# Antibody Fv variants against an actinomycete MarR family regulator

A tryptophan in a loop, with two arginines close by in the sequence, was the most distinctive residue of this site. The target was a MarR family transcriptional regulator from Actinomycetes, possibly a single domain of it, and the binder was an antibody Fv. All structures and binding effects described here were computed, and none was measured.

Target sequence: MPAKSPKPKKSKASHEVEVRRVYDPPEPVDGVRVLVDRLWPRGMAKGDERIAGVEWCKDVAPSSELRTWYGHEEERFGEFAERYRAELAEGAAGEALAHLRELAAGGPLTLLTSTKAVPLSHAAVLREVLGEG

Starting design: VH: EVQLQESGPSLVKPSQTLSLTCSVTGDSITKYIWSWIRKFPGNKLEYMGYIDFYGDTDYHPSLKSRISITRDTSKNQHYLQLSSVTTEDTATYYCANENYDYWGEGTLVTVSA VL: DIVLTQSPATLSVTPGDSVSLSCRASQSVLDELHWYQQKSHESPRLLIKYADESVSGIPSRFSGSGSGTDFTLSINSVETEDFGMYFCQQVFDEPFTFGGGTKLEIK

Computed backbone of the complex, before any changes:
């Protein structure tokens, strides 16, 4: 009996969640595509094919105060992630997170960000949070 | 080829409201986020605010109590209002898109008694 | 507000010289910094976006570098048409502030 009990990682409460730059070409495997930045991507008109059909979920983004404090400083990422998770527990950000969980439950979900340093982005934290359920 | 043109009075009296129009041709204003910027005598540029795709606005904190940016999508125009002006509001006013690659020609507004 | 400090305030050069203009941010703005040129009686013109990305229609002698807090605009072999004002702007967080400018002048 080769049956293994797969450890439910990315599918605990949702389908696979990925993060991509909004400037990259869309892929069919992306599923539902949601922009999670508070600010609209520079150089991106609303009719651009890379953003066509994409929901702008700006309420899920970190507060302006937190984003400014963080500045994507690598040594601050741990504290940033903790504080961002706290913001996601309540208010408009919490409601926006719940919305993303519903989208992820319905199929593949891709989070879009304009940030070049994706591993240090809030979208990376969101991916982890959505994978935990 | 998106083109922007500012219009409005070139002279405004102190304490009045400055009102400017940005007329957009070549594409729909609903496809862009639109900003207002002004240039003071002495070559200092100041971001004033923007209006986004949904009509939501952001304003420079120093102007927040006096500024209003609005739009009329049927006329393909967006507007700047700045209330309670003083001579310190004398500047050339520009409208621009979110990429700042489309700028209007600018309009000089002088605030003088 | 994020403060951008440009230096030098004025740069006097001879056509053919290569120059560098500095913009320093009061906090990290990542790569979200733009450079503009403004000649007398003209609107600002975008030269470089996102610190180092080229803009269509801009001569290749203009280039940008830097990230975080320290940014440089380089002009390789200045031409007479390049004299004017140069501004940096951060687009990292609102308000999207501008630097005080550098005047590039002949001599």
């Amino acid at each position: 009996m080769p049956a293994k009990s797969p450890k439910p990682k990315k599918s605990k409460a949702s389908h696979e969640v990925e993060v991509r730059r909004v400037y990259d070409p869309p892929e069919p495997v992306d599923g539902v595509r949601v922009l999670v930045d508070r600010l609209w991507p520079r150089g991106m008109a609303k009719g651009d094919e890379r953003i066509a059909g994409v929901e702008w979920c700006k309420d899920v983004a970190p507060s302006s105060e937190l984003r400014t404090w963080y500045g994507h400083e690598e040594e601050r990422f741990g504290e940033f992630a903790e504080r961002y998770r706290a913001e996601l527990a309540e208010g408009a950000a919490g409601e926006a997170l719940a919305h993303l969980r519903e989208l992820a439950a319905g199929g593949p979900l891709t989070l879009l960000t304009s940030t070049k340093a994706v591993p240090l982005s809030h979208a990376a934290v969101l991916r982890e949070v959505l994978g935990e359920g | 080829e998106v083109q922007l043109q500012e219009s409005g009075p070139s002279l405004v009296k102190p304490s009045q409201t400055l009102s400017l129009t940005c007329s957009v041709t070549g594409d729909s204003i609903t496809k862009y986020i639109w900003s207002w910027i002004r240039k003071f005598p002495g070559n200092k540029l100041e971001y004033m605010g923007y209006i986004d795709f949904y009509g939501d606005t952001d304003y420079h904190p120093s102007l927040k109590s006096r500024i209003s940016i609005t739009r009329d999508t049927s006329k393909n125009q967006h507007y700047l209002q700045l209330s309670s002006v003083t001579t310190e509001d004398t500047a050339t006013y520009y409208c621009a898109n979110e990429n700042y690659d489309y700028w209007g020609e600018g309009t000089l507004v002088t605030v003088s008694a | 507000d994020i403060v951008l400090t440009q230096s030098p305030a004025t740069l006097s050069v001879t056509p053919g010289d290569s120059v560098s203009l500095s913009c320093r941010a009061s906090q990290s703005v990542l790569d979200e910094l733009h450079w503009y040129q403004q000649k007398s009686h003209e609107s600002p013109r975008l030269l470089i976006k996102y610190a180092d990305e080229s803009v269509s229609g801009i001569p290749s002698r203009f280039s940008g570098s830097g990230s975080g807090t320290d940014f440089t605009l380089s002009i390789n072999s200045v031409e007479t048409e390049d004299f004017g004002m140069y501004f940096c702007q951060q687009v990292f967080d609102e308000p999207f502030t501008f630097g005080g400018g550098t005047k590039l002048e002949i001599k």

At the start, the heavy chain met target W40, K46, W56 and K58, while the light chain met target R38, L39, R42 and the stretch from S64 to H72. Binder residues are labelled heavy or light and numbered sequentially along each chain, rather than by an antibody scheme. Each variant was compared with the parent sequence, meaning the best design up to that point.

## 1. Heavy positions 30 and 56

The heavy swaps T to R at position 30 and D to E at position 56 together were predicted to give looser binding than the parent sequence. Heavy T30 in CDR-H1 had only grazed target K46, and heavy D56 in CDR-H2 had formed a salt bridge with target K58. The variant could not be placed reliably on the target, so its contacts were unknown. An arginine near a lysine may have been unfavorable, but neither swap was tested alone, and both were dropped.

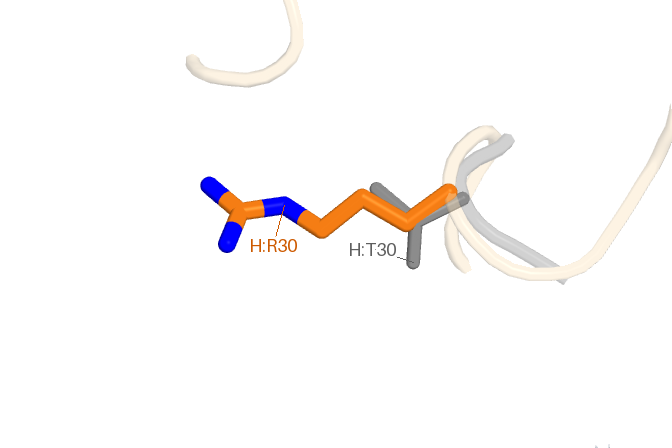
Heavy T to R at position 30, laid onto the earlier design's pose, with the old side chain gray, the new one orange and no target residue (blue in these close-ups) near enough to draw. Each close-up shows one of several predicted models, with close polar atoms joined by dashes; the text goes by what most predictions agree on, which may be fewer bonds.

## 2. Heavy position 53

For the variant with heavy F to W at position 53, the predicted strength of binding shrank. Heavy F53 in CDR-H2 had nestled against target W40, K46 and W56. With tryptophan, no dependable binding arrangement emerged, perhaps because the double ring was too bulky for that space. Phenylalanine stayed.

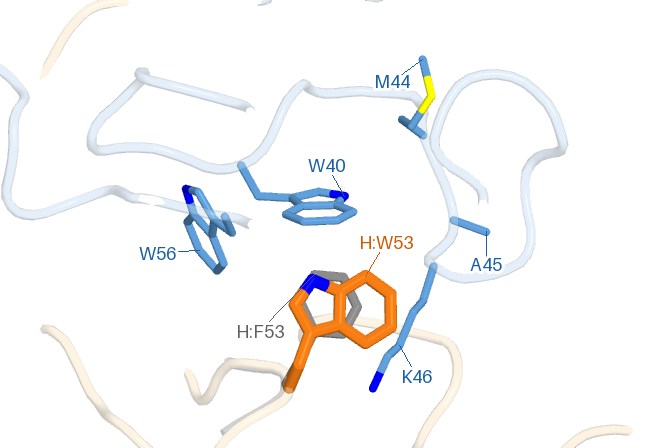
Heavy F to W at position 53, with target W40, M44, A45, K46 and W56.

## 3. Light position 92

Swapping in light F to W at position 92 made for a weaker binder in the model. Light F92 in CDR-L3 had rested against target R67 and made a backbone hydrogen bond to it. Tryptophan often stacks well on arginine, but this variant's position on the target was uncertain, leaving no contacts to explain the result. It was set aside.

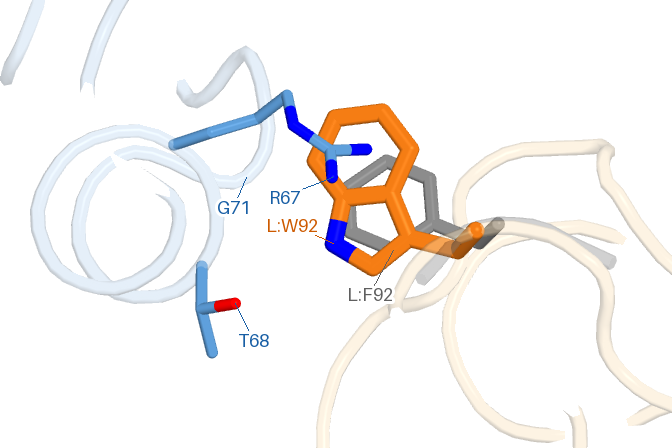
Light F to W at position 92, with target R67, T68 and G71.

## 4. Heavy position 31 and light position 93

It seemed that heavy K to E at position 31, together with light D to N at position 93, left predicted affinity higher. Heavy E31 kept the backbone-to-backbone hydrogen bond that the lysine had made with target K46. Light D93 had formed salt bridges with target R38 and R67 and hydrogen bonds with S64 and T68. The asparagine instead hydrogen-bonded to R38, T68 and the S64 backbone.

The charge reversal near K46 may have helped, or a neutral amide may have suited the polar cluster in CDR-L3's reach. The credit could not be divided, and both swaps entered the parent sequence.

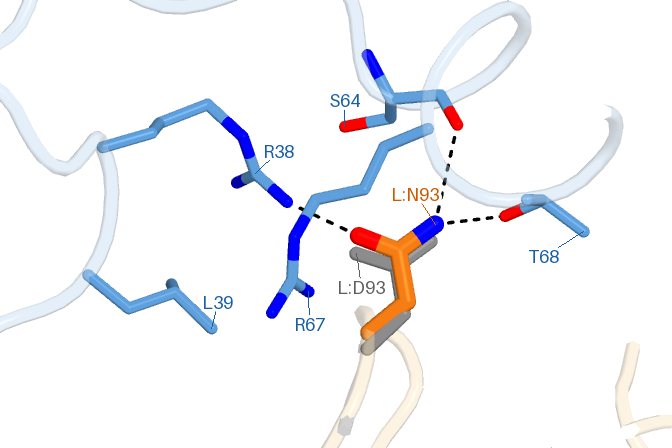
Light D to N at position 93, with target R38, L39, S64, R67 and T68.

## 5. Light position 94

As for light E to L at position 94, the binder was predicted to bind better. The glutamate in CDR-L3 had formed a salt bridge with target R38, whereas leucine lay against both R38 and L39. Covering a leucine and the nonpolar stem of an arginine was plausibly worth more than the ion pair.

Elsewhere, the backbone hydrogen bond to target K46 passed from heavy E31 to heavy T30, light Q27 engaged target T68, and light N93 lost its bond to R38. The leucine was carried forward.

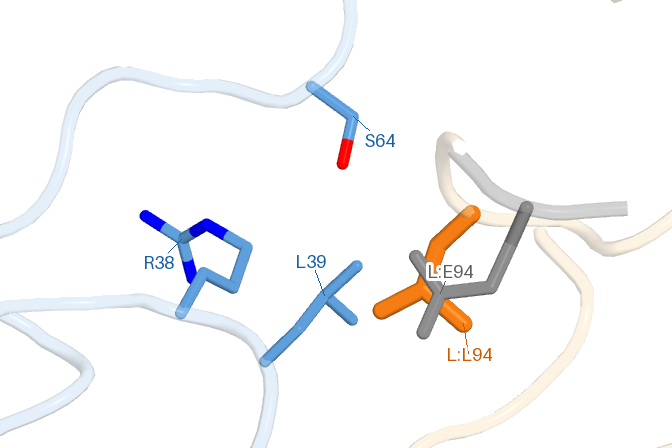
Light E to L at position 94, with target R38, L39 and S64.

## 6. Heavy position 33

Heavy I to F at position 33 came out much looser in predicted binding than the parent sequence. Heavy I33 in CDR-H1 had fitted against target W40 and W56. The variant gave no trustworthy model of the complex, so crowding of those tryptophans by the larger ring was only a possible cause. Isoleucine was retained.

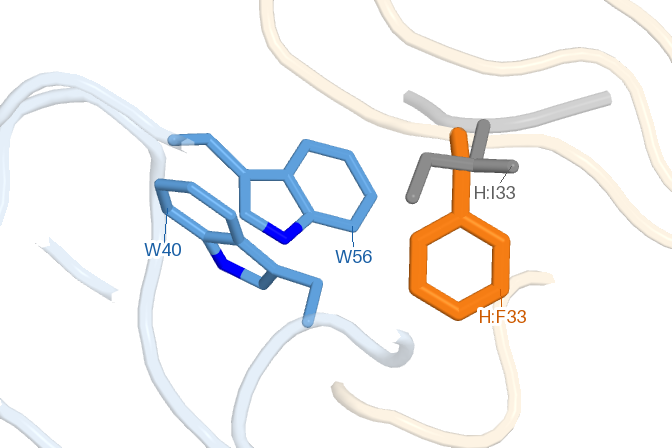
Heavy I to F at position 33, with target W40 and W56.

## 7. Heavy position 53

With heavy F to I at position 53, the computed strength of binding fell sharply. Isoleucine still touched target W40 and K46, as phenylalanine had. Heavy E31 and Y32 gained contacts along target A45 to G47, but heavy T30 lost its bond to K46, heavy I33 left W56, and light Q27 no longer leaned on T68. A branched side chain apparently could not replace the flat ring, and the swap was discarded.

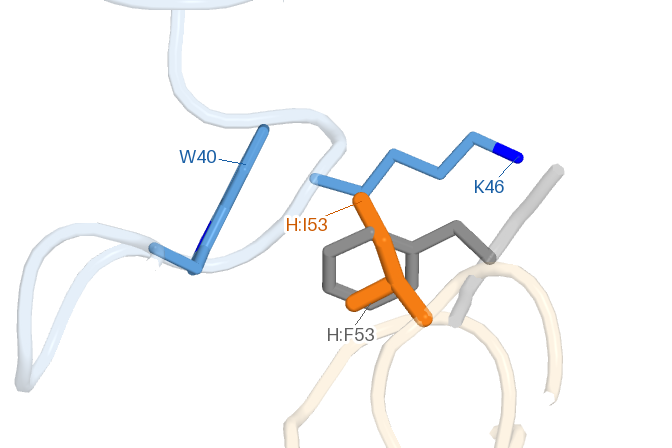
Heavy I in place of F at position 53, with target W40 and K46.

## 8. Heavy position 53

Swapping in heavy F to Y at position 53 gave a design expected to bind much like the parent sequence. Tyrosine kept the contacts with target W40 and K46, and neighboring heavy Y54 picked up W56. Beside the tryptophan and isoleucine results, this suggested that a single aromatic ring was the right size and shape. The hydroxyl brought no clear benefit, so phenylalanine remained.

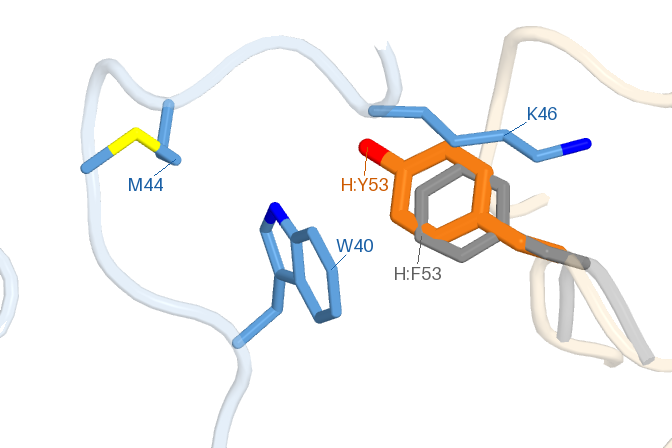
Heavy F to Y at position 53, with target W40, M44 and K46.

## 9. Heavy position 52

Heavy D to E at position 52 appeared to leave modelled affinity lower. In CDR-H2, both acids touched target W56 and formed a salt bridge with K58. Heavy D56 also paired with K58 in the variant, while heavy T30 lost its backbone bond to K46. The contacts did not clearly explain the decline, though the extra methylene may have nudged the heavy loops out of place. Aspartate was kept.

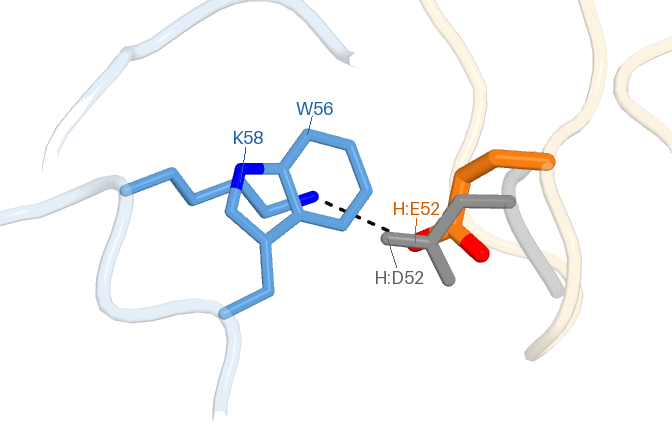
Heavy D to E at position 52, with target W56 and K58.

## 10. Heavy position 98

As for heavy E to Q at position 98, the binder ended up binding far better in the prediction. Neither residue at this CDR-H3 position made a persistent contact with the target, so the contacts offered no explanation. One possibility was that the glutamate had been a poorly compensated charge near the interface, which an amide of similar size relieved. Glutamine joined the parent sequence.

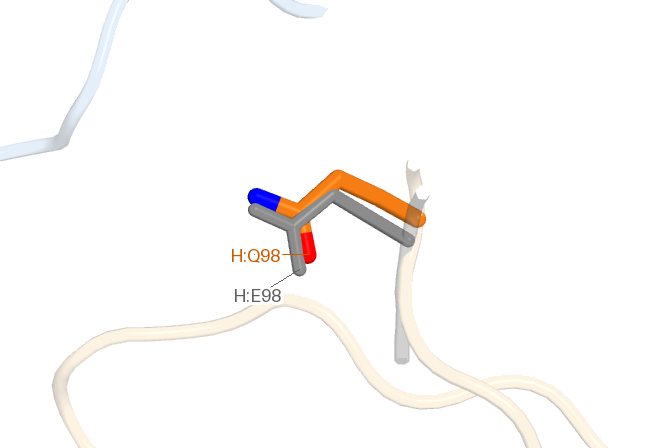
Heavy E to Q at position 98, with no target residue near enough to draw.

## 11. Light position 93

Light N to L at position 93 pointed to much looser predicted binding than the parent sequence. By this stage the asparagine hydrogen-bonded to target R67, T68 and the S64 backbone. Leucine merely rested against R67 and T68, and the binder shifted on the target. New contacts appeared with target K58, R42 and H72, but heavy T30 and Y54 lost K46, and light Q27 lost its bond to T68.

Leucine has no side-chain donor or acceptor, so the lost hydrogen bonds had probably helped hold CDR-L3 against this helix. Asparagine stayed.

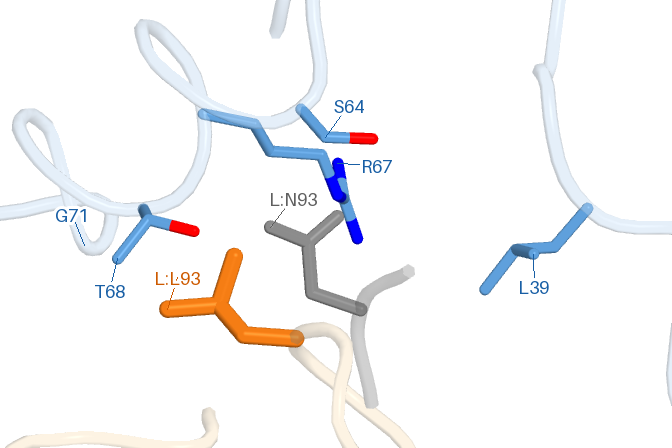
Light N to L at position 93, with target L39, S64, R67, T68 and G71.

## 12. Heavy position 52

For the variant with heavy D to N at position 52, the expected strength of binding dropped steeply. Asparagine preserved the contact with target W56 but lost the salt bridge to K58. Since the two side chains are nearly the same shape, the charge was the likely cause. This fitted the smaller penalty for glutamate, which had kept the bridge. The parent sequence was unchanged.

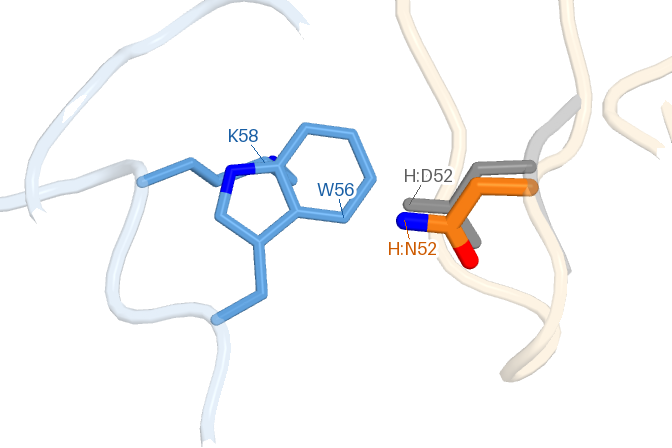
Heavy D to N at position 52, with target W56 and K58.

## 13. Heavy position 54

Swapping in heavy Y to W at position 54 left the binder predicted to bind about as well as the parent sequence. The CDR-H2 tyrosine had lain against target K46, and tryptophan reached W40 and W56 as well. Heavy Y50 gained a hydrogen bond to target K58, and light L94 a backbone bond to S64. There was evidently room for the larger ring, but the added contacts gave no clear gain, and tyrosine was retained.

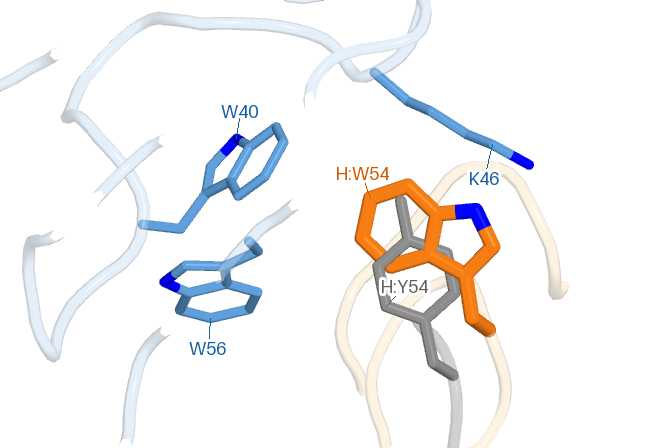
Heavy Y to W at position 54, with target W40, K46 and W56.

## 14. Heavy position 54

It seemed that heavy Y to I at position 54 left computed affinity far lower. Isoleucine lost the contact with target K46 and made no lasting replacement, and light F92 lost its backbone bond to R67. Tyrosine and tryptophan both offer a broad aromatic face for a lysine to lie along, which the shorter, branched residue presumably could not supply. The swap was dropped.

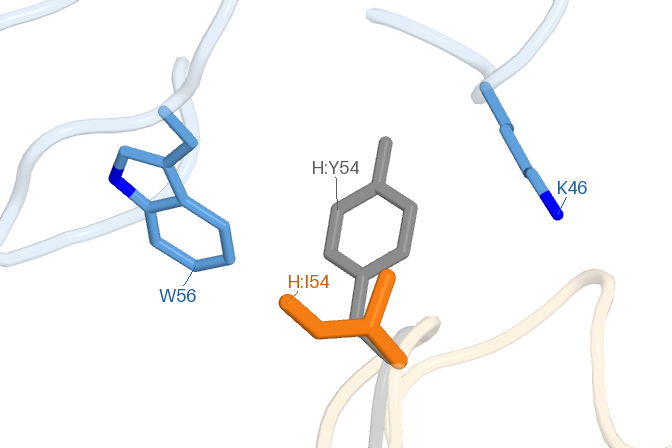
Heavy Y to I at position 54, with target K46 and W56.

## 15. Heavy position 53 and light position 53

As for heavy F to L at position 53 combined with light E to R at position 53, the modelled binding was far worse. The leucine touched target W40, K46 and W56, but the surrounding heavy contacts rearranged much as they had with isoleucine, and light L94 lost R38. In CDR-L2, light E53 had formed a salt bridge with target R42, whereas arginine put a positive charge near R42 and K116.

Both the missing ring and the repulsion were plausible causes, and their shares could not be separated. Neither swap was kept.

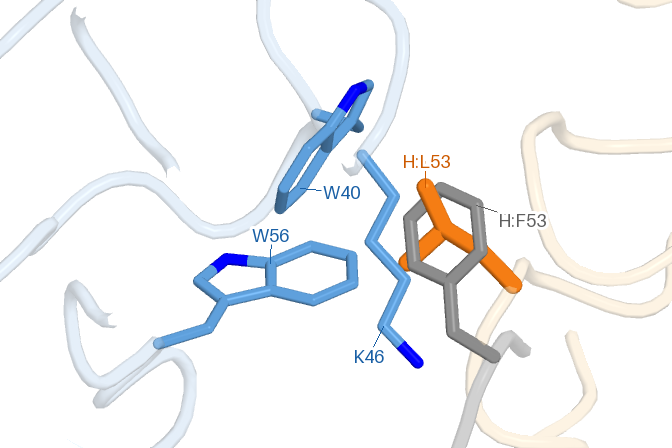
Heavy F to L at position 53, with target W40, K46 and W56.

## 16. Light position 92

Light F to D at position 92 was predicted to give tighter binding than the parent sequence. The phenylalanine had by now been resting against target R67 and H72. Aspartate kept the backbone bond to R67 and the contact with H72, and added a salt bridge to R67 and a hydrogen bond to H72. Heavy Y54 also gained target W56, and light L30 gained H72. Given the earlier decline with tryptophan, this spot appeared to prefer a small acid to aromatic bulk. The swap was kept.

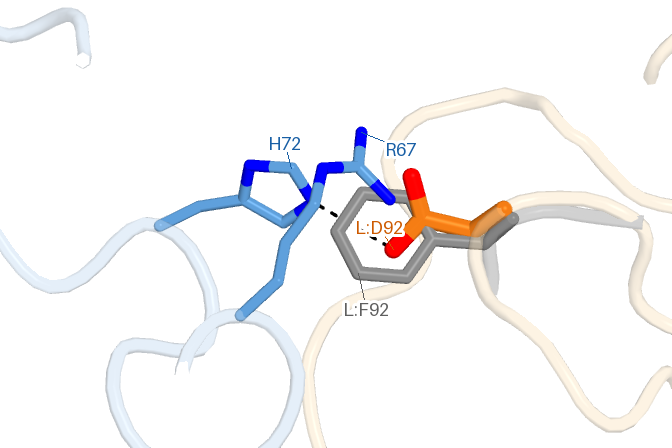
Light F to D at position 92, with target R67 and H72.

## The resulting design

The best design was variant 16, which had a confidently modelled interface and was predicted to bind far better than the start. It carried heavy K to E at position 31 and E to Q at position 98, plus light F to D at position 92, D to N at position 93 and E to L at position 94.

Final sequence: VH: EVQLQESGPSLVKPSQTLSLTCSVTGDSITEYIWSWIRKFPGNKLEYMGYIDFYGDTDYHPSLKSRISITRDTSKNQHYLQLSSVTTEDTATYYCANQNYDYWGEGTLVTVSA VL: DIVLTQSPATLSVTPGDSVSLSCRASQSVLDELHWYQQKSHESPRLLIKYADESVSGIPSRFSGSGSGTDFTLSINSVETEDFGMYFCQQVDNLPFTFGGGTKLEIK

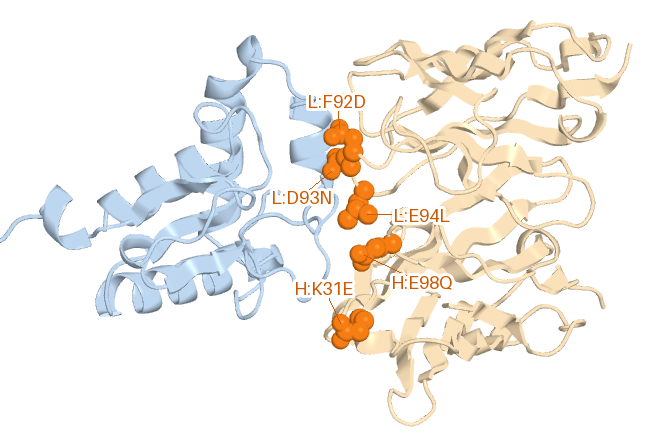
The whole final complex, with the target pale blue, the binder pale orange and the side chains that differ from the start as orange spheres.

## What the predictions favored

On the heavy side, the predictions favored a close fit around target W40, K46 and W56. That meant isoleucine rather than phenylalanine at position 33, phenylalanine or tyrosine at 53, and tyrosine or tryptophan at 54. Position 52 did best with a short acid facing target K58. Glutamine was strongly favored over glutamate at 98, for reasons the contacts did not reveal.

On the light side, they favored a different chemistry at each of three adjacent CDR-L3 positions: a small acid at 92 for target R67 and H72, a hydrogen-bonding side chain at 93 for S64, R67 and T68, and leucine at 94 for R38 and L39. Light D31, E32 and E53 all paired with target R42 in the final model, although none was tested alone.

The swaps to avoid were tryptophan at heavy 53 or light 92, aliphatic replacements for the CDR-H2 rings, a neutral or longer residue at heavy 52, and leucine at light 93. Both variants that brought in an arginine were also predicted to bind worse to this basic site, though each carried a second swap.